Interviewer: The target is an acyl carrier protein from Amycolatopsis: MSTTEEQVRTLLIEKLRVKPDALGADVTLEELSFDSLVLIELSLLLEKRFGIRLAEGELTGEHSIAGVAELVDGKEAAVR

The starting nanobody, numbered sequentially rather than by an antibody scheme, is: EVQLVESGGGLVQAGGSLRLSCVASGITIEDNIMAWYRQPPGNERDWVATILGDRRVYADSVKGRFTVSRDNAKNTLYLQMNSLEPEDTATYYCWDLDDEIWGQGTLVTVSS

Designer: Every structure and binding effect here is predicted by a model, not measured.

Interviewer: The first mutant is Leu52→Phe/Arg55→Lys, in CDR2. Both original residues touch target Leu44; Leu52 also meets Lys48, while Arg55 bonds to Glu47 and the Leu54 backbone. True or false: predicted binding weakens.

Designer: False; it improves, making this the running best. Phe52 adds target Glu47, and Lys55 keeps both bonds but leaves Leu44. The ring may cover the helix better, though neither substitution is tested alone.

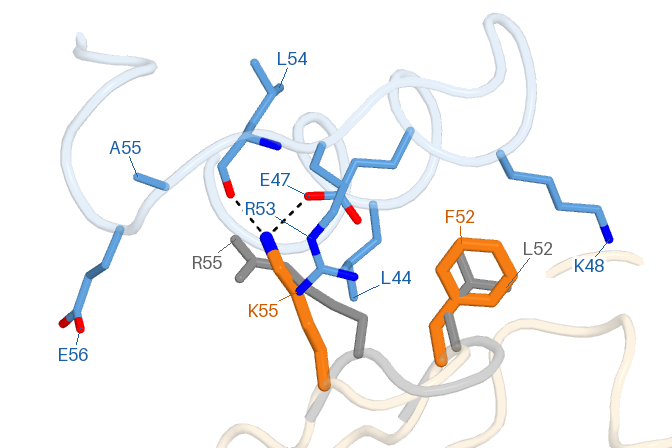
Leu52→Phe/Arg55→Lys near target Leu44, Glu47 and Lys48, with old side chains gray, new ones orange and target residues blue. In every panel, a dashed line is a polar contact in that particular model; only those that persist from model to model count as bonds in the text.

Interviewer: In CDR3, Leu97 rests on target Leu45. Does Leu97→Phe help or harm?

Designer: It helps predicted binding and is kept. Phe97 reaches target Glu41 too, perhaps outweighing the hydrogen bond that binder Tyr37 loses there.

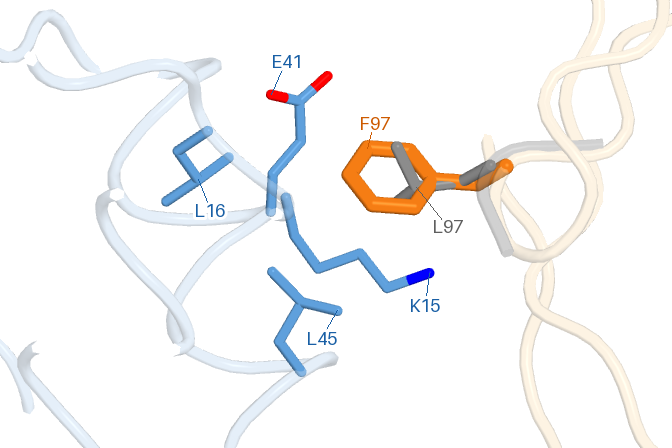
Leu97→Phe beside target Glu41 and Leu45.

Interviewer: Lys55→Arg/Phe97→Leu reverts residues touching target Glu47 and Leu54, and Glu41 and Leu45, respectively. Which way does binding move?

Designer: Downward, in the model. Those contacts persist and Arg55 regains target Leu44. Losing the ring could explain the drop without implicating arginine.

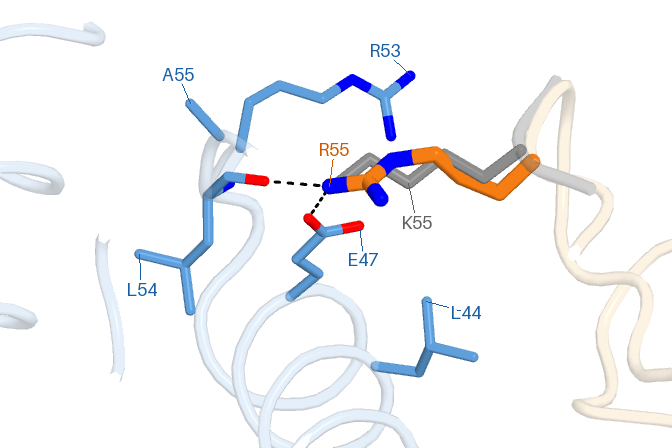
Lys55→Arg beside target Leu44, Glu47 and Leu54.

Interviewer: Binder Asn32 grazes target Lys48, and Val57 sits against target Ile40. Is my colleague right that Asn32→Glu/Val57→Met binds more poorly?

Designer: Yes, by prediction. Glu32 forms a salt bridge with Lys48 and Met57 adds target Leu44, but binder Asp31 loses its backbone hydrogen bond to Lys48. The new charge may draw that lysine away.

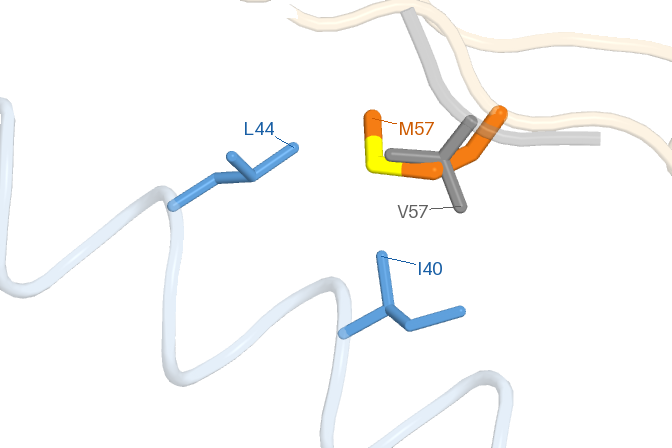
Val57→Met beside target Ile40 and Leu44.

Interviewer: Is binding diminished with Thr50→Ser/Phe97→Leu/Asp98→Gly? On the target, Thr50 skims Leu44, Phe97 covers Glu41 and Leu45, and Asp98 bonds to Lys15 and Lys48.

Designer: Yes, greatly, the model says. Ser50 changes little, Leu97 keeps only Leu45, and Gly98 makes neither bond. I suspect the lost Lys48 salt bridge.

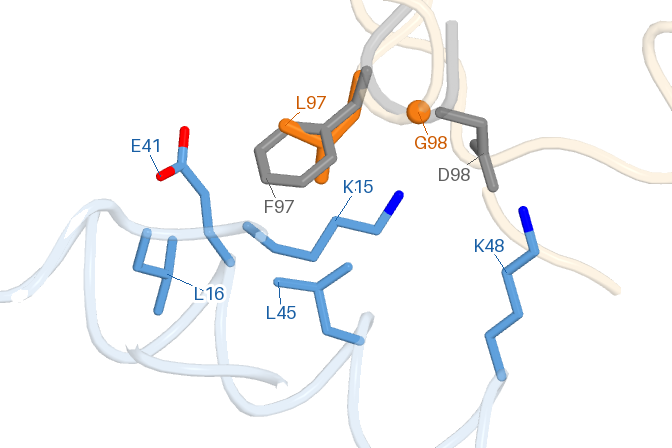
Phe97→Leu/Asp98→Gly near target Lys15, Leu45 and Lys48.

Interviewer: Lys55→Ser/Asp98→Asn replaces the partners of target Glu47 and Lys48. True or false: it binds less well than the running best.

Designer: True; predicted binding is far weaker, with no reliable placement of the binder. Removing two salt bridges is a plausible cause.

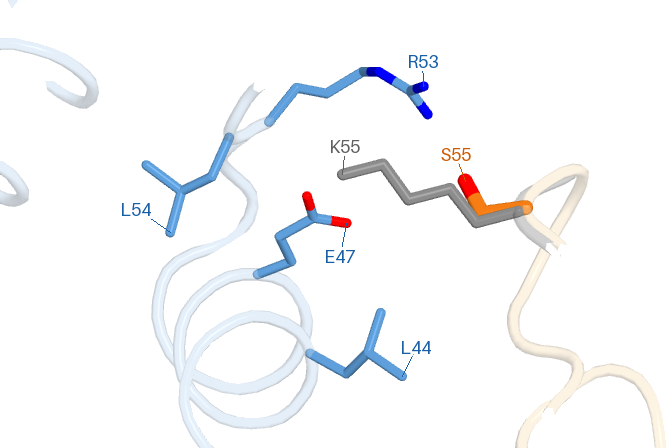
Lys55→Ser, overlaid on the earlier pose, near target Glu47 and Leu54.

Interviewer: Binder Phe52 lies against target Leu44 and Lys48, and Asp98 pairs with that lysine. Does Phe52→Ile/Asp98→Gln help or harm?

Designer: It harms predicted binding severely. The pose is too uncertain to read, but both substitutions could disturb the hold on Lys48.

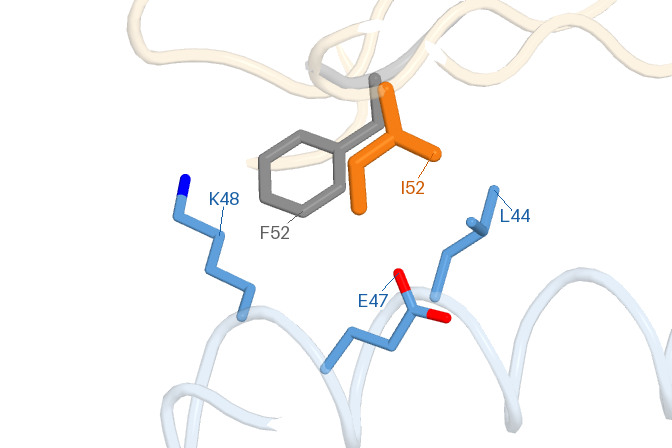
Phe52→Ile, overlaid on the earlier pose, near target Leu44 and Lys48.

Interviewer: Take Val57→Ile/Phe97→Leu/Glu100→Gln. On the target, Val57 meets Ile40, Phe97 meets Glu41 and Leu45, and Glu100 pairs with Arg17. Where does binding go?

Designer: Upward, by prediction, giving a new running best. Ile57 and Leu97 keep those contacts, while Gln100 hydrogen-bonds to target Arg17 and the backbone of Glu14 and Lys15. An amide can donate hydrogen bonds where glutamate cannot, which may contribute.

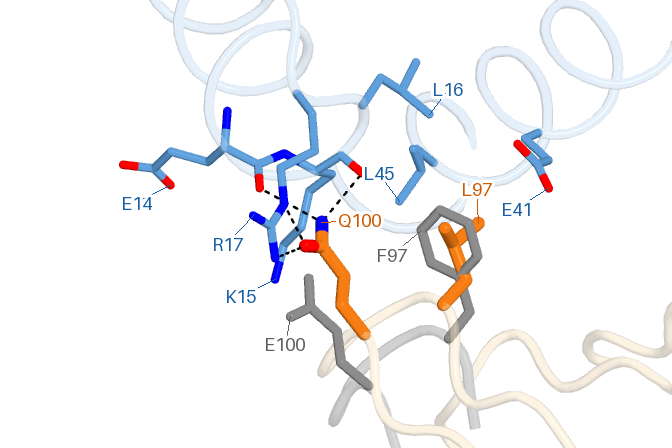
Phe97→Leu/Glu100→Gln near target Glu14, Lys15, Arg17 and Glu41.

Interviewer: Binder Asn32 and Asp98 bond to target Lys48, and Leu97 touches target Glu41 and Leu45. My colleague expects poorer binding from Asn32→Asp/Leu97→Glu/Asp98→Gly. Do you?

Designer: Yes, the prediction agrees. Asp32 and Glu97 both pair with Lys48, and Glu97 with target Lys15 too. These new salt bridges may only partly replace Asp98.

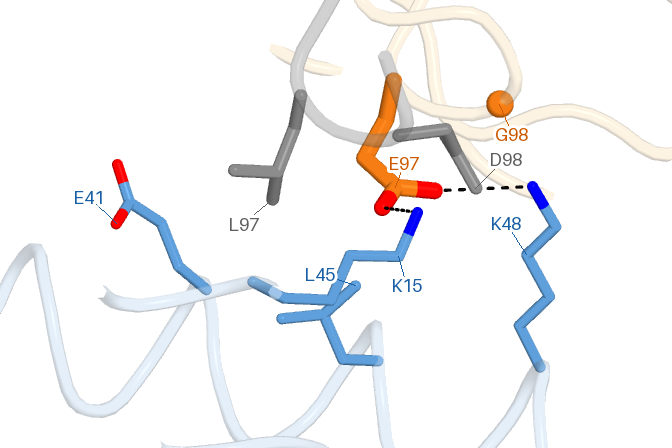
Leu97→Glu/Asp98→Gly near target Lys15, Leu45 and Lys48.

Interviewer: Is binding diminished with Phe52→Ile/Gln100→Asn? Phe52 covers target Leu44 and Lys48; Gln100 bonds to target Glu14, Lys15 and Arg17.

Designer: Yes, sharply, in the model, and no dependable pose emerges. Both Ile52 mutants fare badly, suggesting its branched shape fits poorly, though neither isolates it.

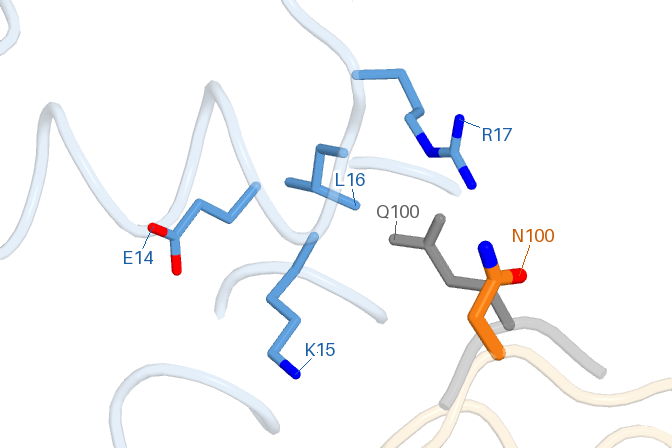
Gln100→Asn, overlaid on the earlier pose, near target Glu14, Lys15 and Arg17.

Interviewer: In CDR1, Ile33 nestles against target Leu44 and Leu45. True or false: Ile33→Leu weakens binding.

Designer: True, and the predicted loss is large. Leu33 leaves both leucines for target Glu41, and hydrogen bonds elsewhere disappear. Shape seems to matter here beyond hydrophobicity.

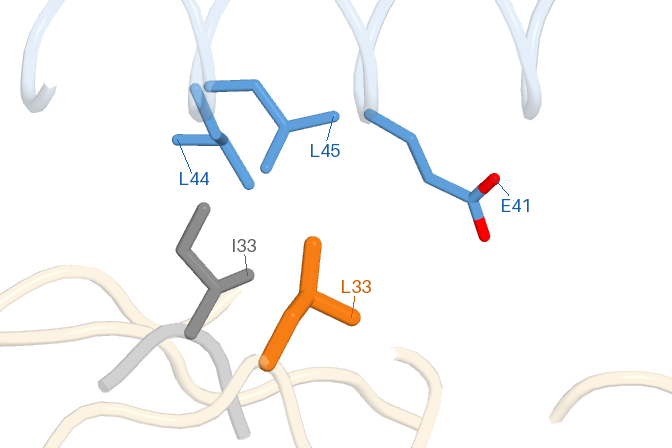
Ile33→Leu beside target Glu41, Leu44 and Leu45.

Interviewer: Binder Asn32 hydrogen-bonds to target Lys48. Does Asn32→His help or harm?

Designer: Neither, really, by prediction, so the running best stands. His32 only brushes Lys48, suggesting that bond is dispensable.

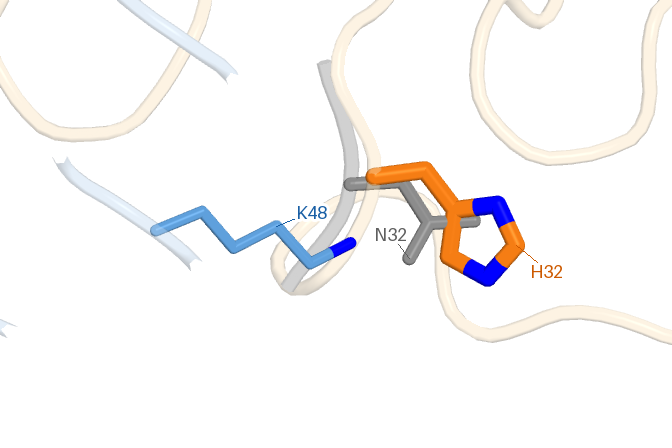
Asn32→His beside target Lys48.

Interviewer: Asn32→His/Gln100→Asn changes that same Lys48 partner and the residue bonding to target Glu14, Lys15 and Arg17. Which way does binding move?

Designer: Upward in the model, and both are kept. Since His32 alone is neutral, Asn100 appears responsible, at least alongside it. Yet they merely graze Lys48 and Arg17, respectively, so the contacts don't explain the gain.

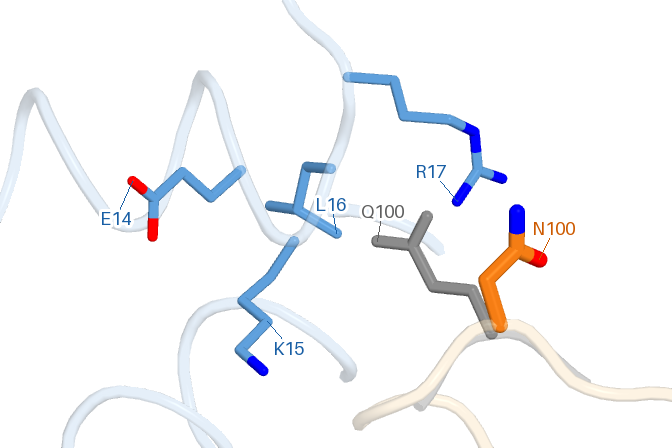
Gln100→Asn near target Glu14, Lys15 and Arg17.

Interviewer: On the target, Asp31's backbone bonds to Lys48, Ile33 touches Leu44 and Leu45, and Lys55 holds Glu47 and Leu54. Does the binder suffer from Asp31→Tyr/Ile33→Ala/Lys55→Arg, as my colleague thinks?

Designer: Yes, predicted binding is far poorer, with no trustworthy pose. Alanine may be too short to reach the leucines, but the other substitutions could contribute.

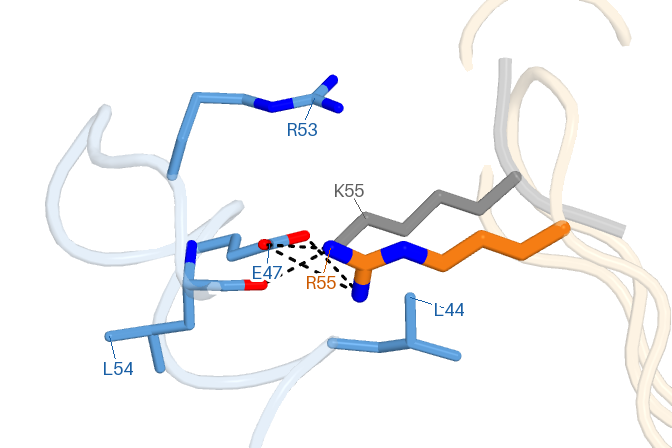
Lys55→Arg near target Glu47 and Leu54.

Interviewer: Binder Asp98 pairs with target Lys48 and bonds through its backbone to target Lys15. Is binding diminished with Asp98→Ser?

Designer: Yes, the computed drop is steep. Ser98 keeps the backbone bond but loses the salt bridge, which points to the negative charge as what matters.

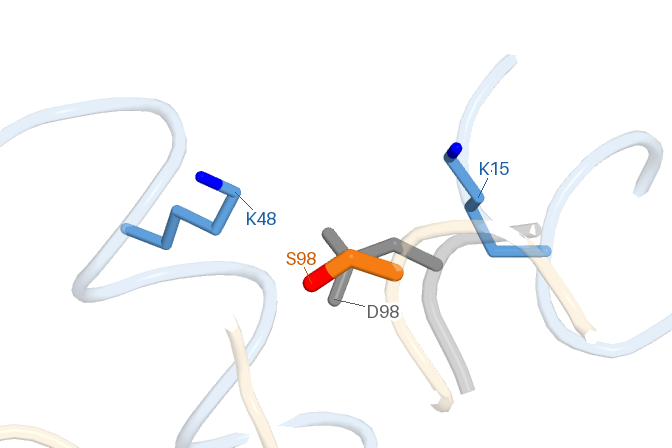
Asp98→Ser beside target Lys15 and Lys48.

Interviewer: Binder Leu97 leans on target Glu41 and Leu45. True or false: Leu97→Ile binds less well.

Designer: True, much less well by prediction. Ile97 loses Leu45 and scarcely reaches Glu41. Branching next to the backbone probably puts its bulk out of place.

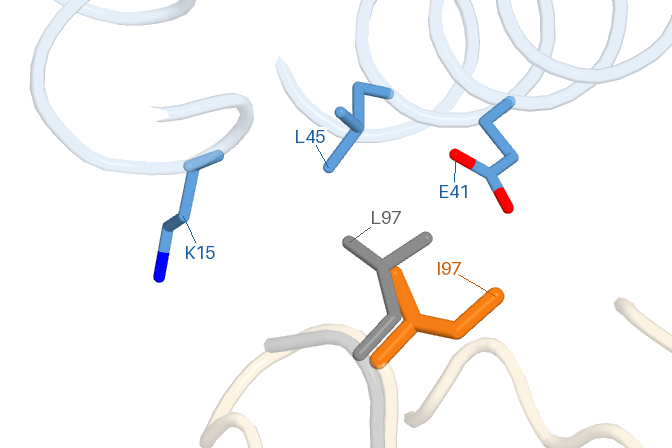
Leu97→Ile beside target Glu41 and Leu45.

Interviewer: Does Ile33→Val/Trp95→Phe help or harm? Ile33 spans target Leu44 and Leu45, while Trp95 lightly touches target Arg17 and Glu41.

Designer: It harms modelled binding greatly. Val33 keeps only Leu44, Phe95 has no stable contact, and binder Phe52 slips off Leu44. The smaller side chains may leave the interface underfilled.

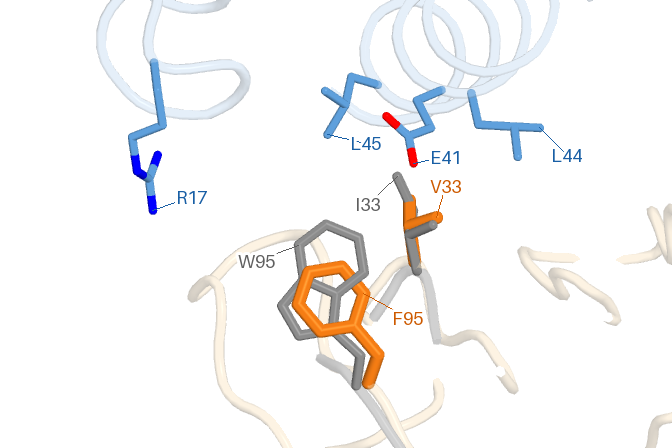
Ile33→Val/Trp95→Phe near target Arg17, Glu41, Leu44 and Leu45.

Interviewer: Binder Asp31 and Phe52 both contact target Lys48, and Phe52 also meets target Leu44. Where does Asp31→Ala/Phe52→Leu take binding?

Designer: Downward, the model predicts. Those contacts survive, but binder Asp54 loses its salt bridge to target Arg53, perhaps through a shift in CDR2.

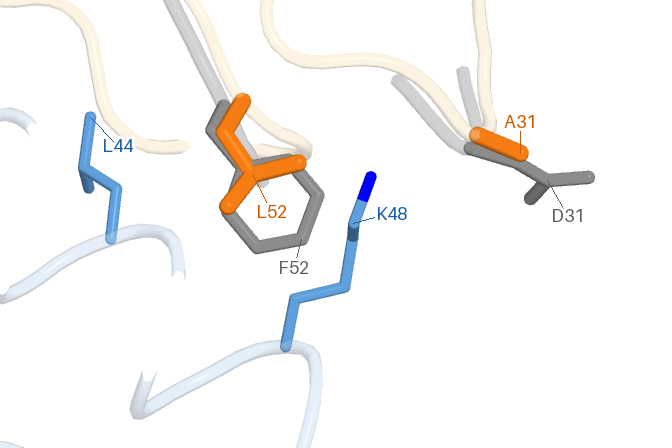
Asp31→Ala/Phe52→Leu beside target Leu44 and Lys48.

Interviewer: Is binding diminished with Leu97→Phe/Asn100→Glu? Leu97 touches target Glu41 and Leu45; Asn100 skims target Arg17.

Designer: Yes, by prediction, although Phe97 adds target Leu16 and Glu100 pairs with Arg17. The contacts don't explain it. Phe97's earlier benefit casts suspicion on glutamate, without proving it responsible.

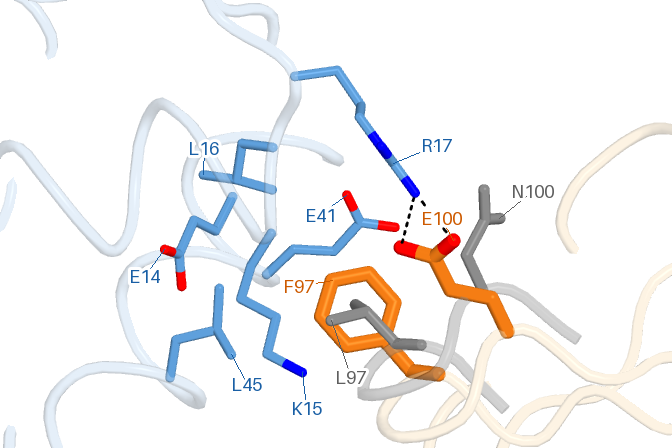
Leu97→Phe/Asn100→Glu near target Leu16, Arg17, Glu41 and Leu45.

Interviewer: Which design comes out best overall?

Designer: The one carrying Asn32→His/Leu52→Phe/Arg55→Lys/Val57→Ile/Glu100→Asn. Its interface is confidently modelled, and it is predicted to bind far better than the start: EVQLVESGGGLVQAGGSLRLSCVASGITIEDHIMAWYRQPPGNERDWVATIFGDKRIYADSVKGRFTVSRDNAKNTLYLQMNSLEPEDTATYYCWDLDDNIWGQGTLVTVSS

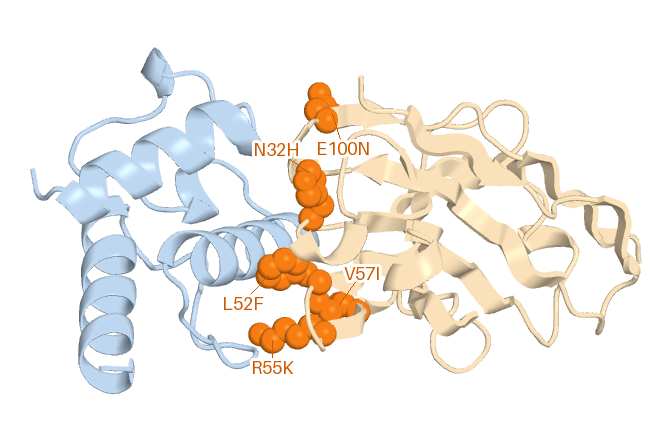
The final complex, with the target pale blue, the binder pale orange and side chains that differ from the start as orange spheres.

Interviewer: What does this target want from a binder?

Designer: The predictions favor closely fitted hydrophobic side chains over its helical patch of Leu37, Ile40, Leu44 and Leu45. On the binder, that means Trp47, Ile57, Phe52, isoleucine specifically at 33, and leucine at 97, where phenylalanine can also serve.

Around that patch they favor complementary charges: binder Asp98 above all, facing target Lys48, with Lys55 facing target Glu47 and Asp54 facing target Arg53. Binder position 32 tolerates histidine, and the best designs have a neutral amide at 100.

They disfavor removing the charge at 98, reshaping or shrinking Ile33, and placing isoleucine at 97 or, probably, 52. Extra salt bridges are no guarantee, since several mutants gain them and still lose predicted binding.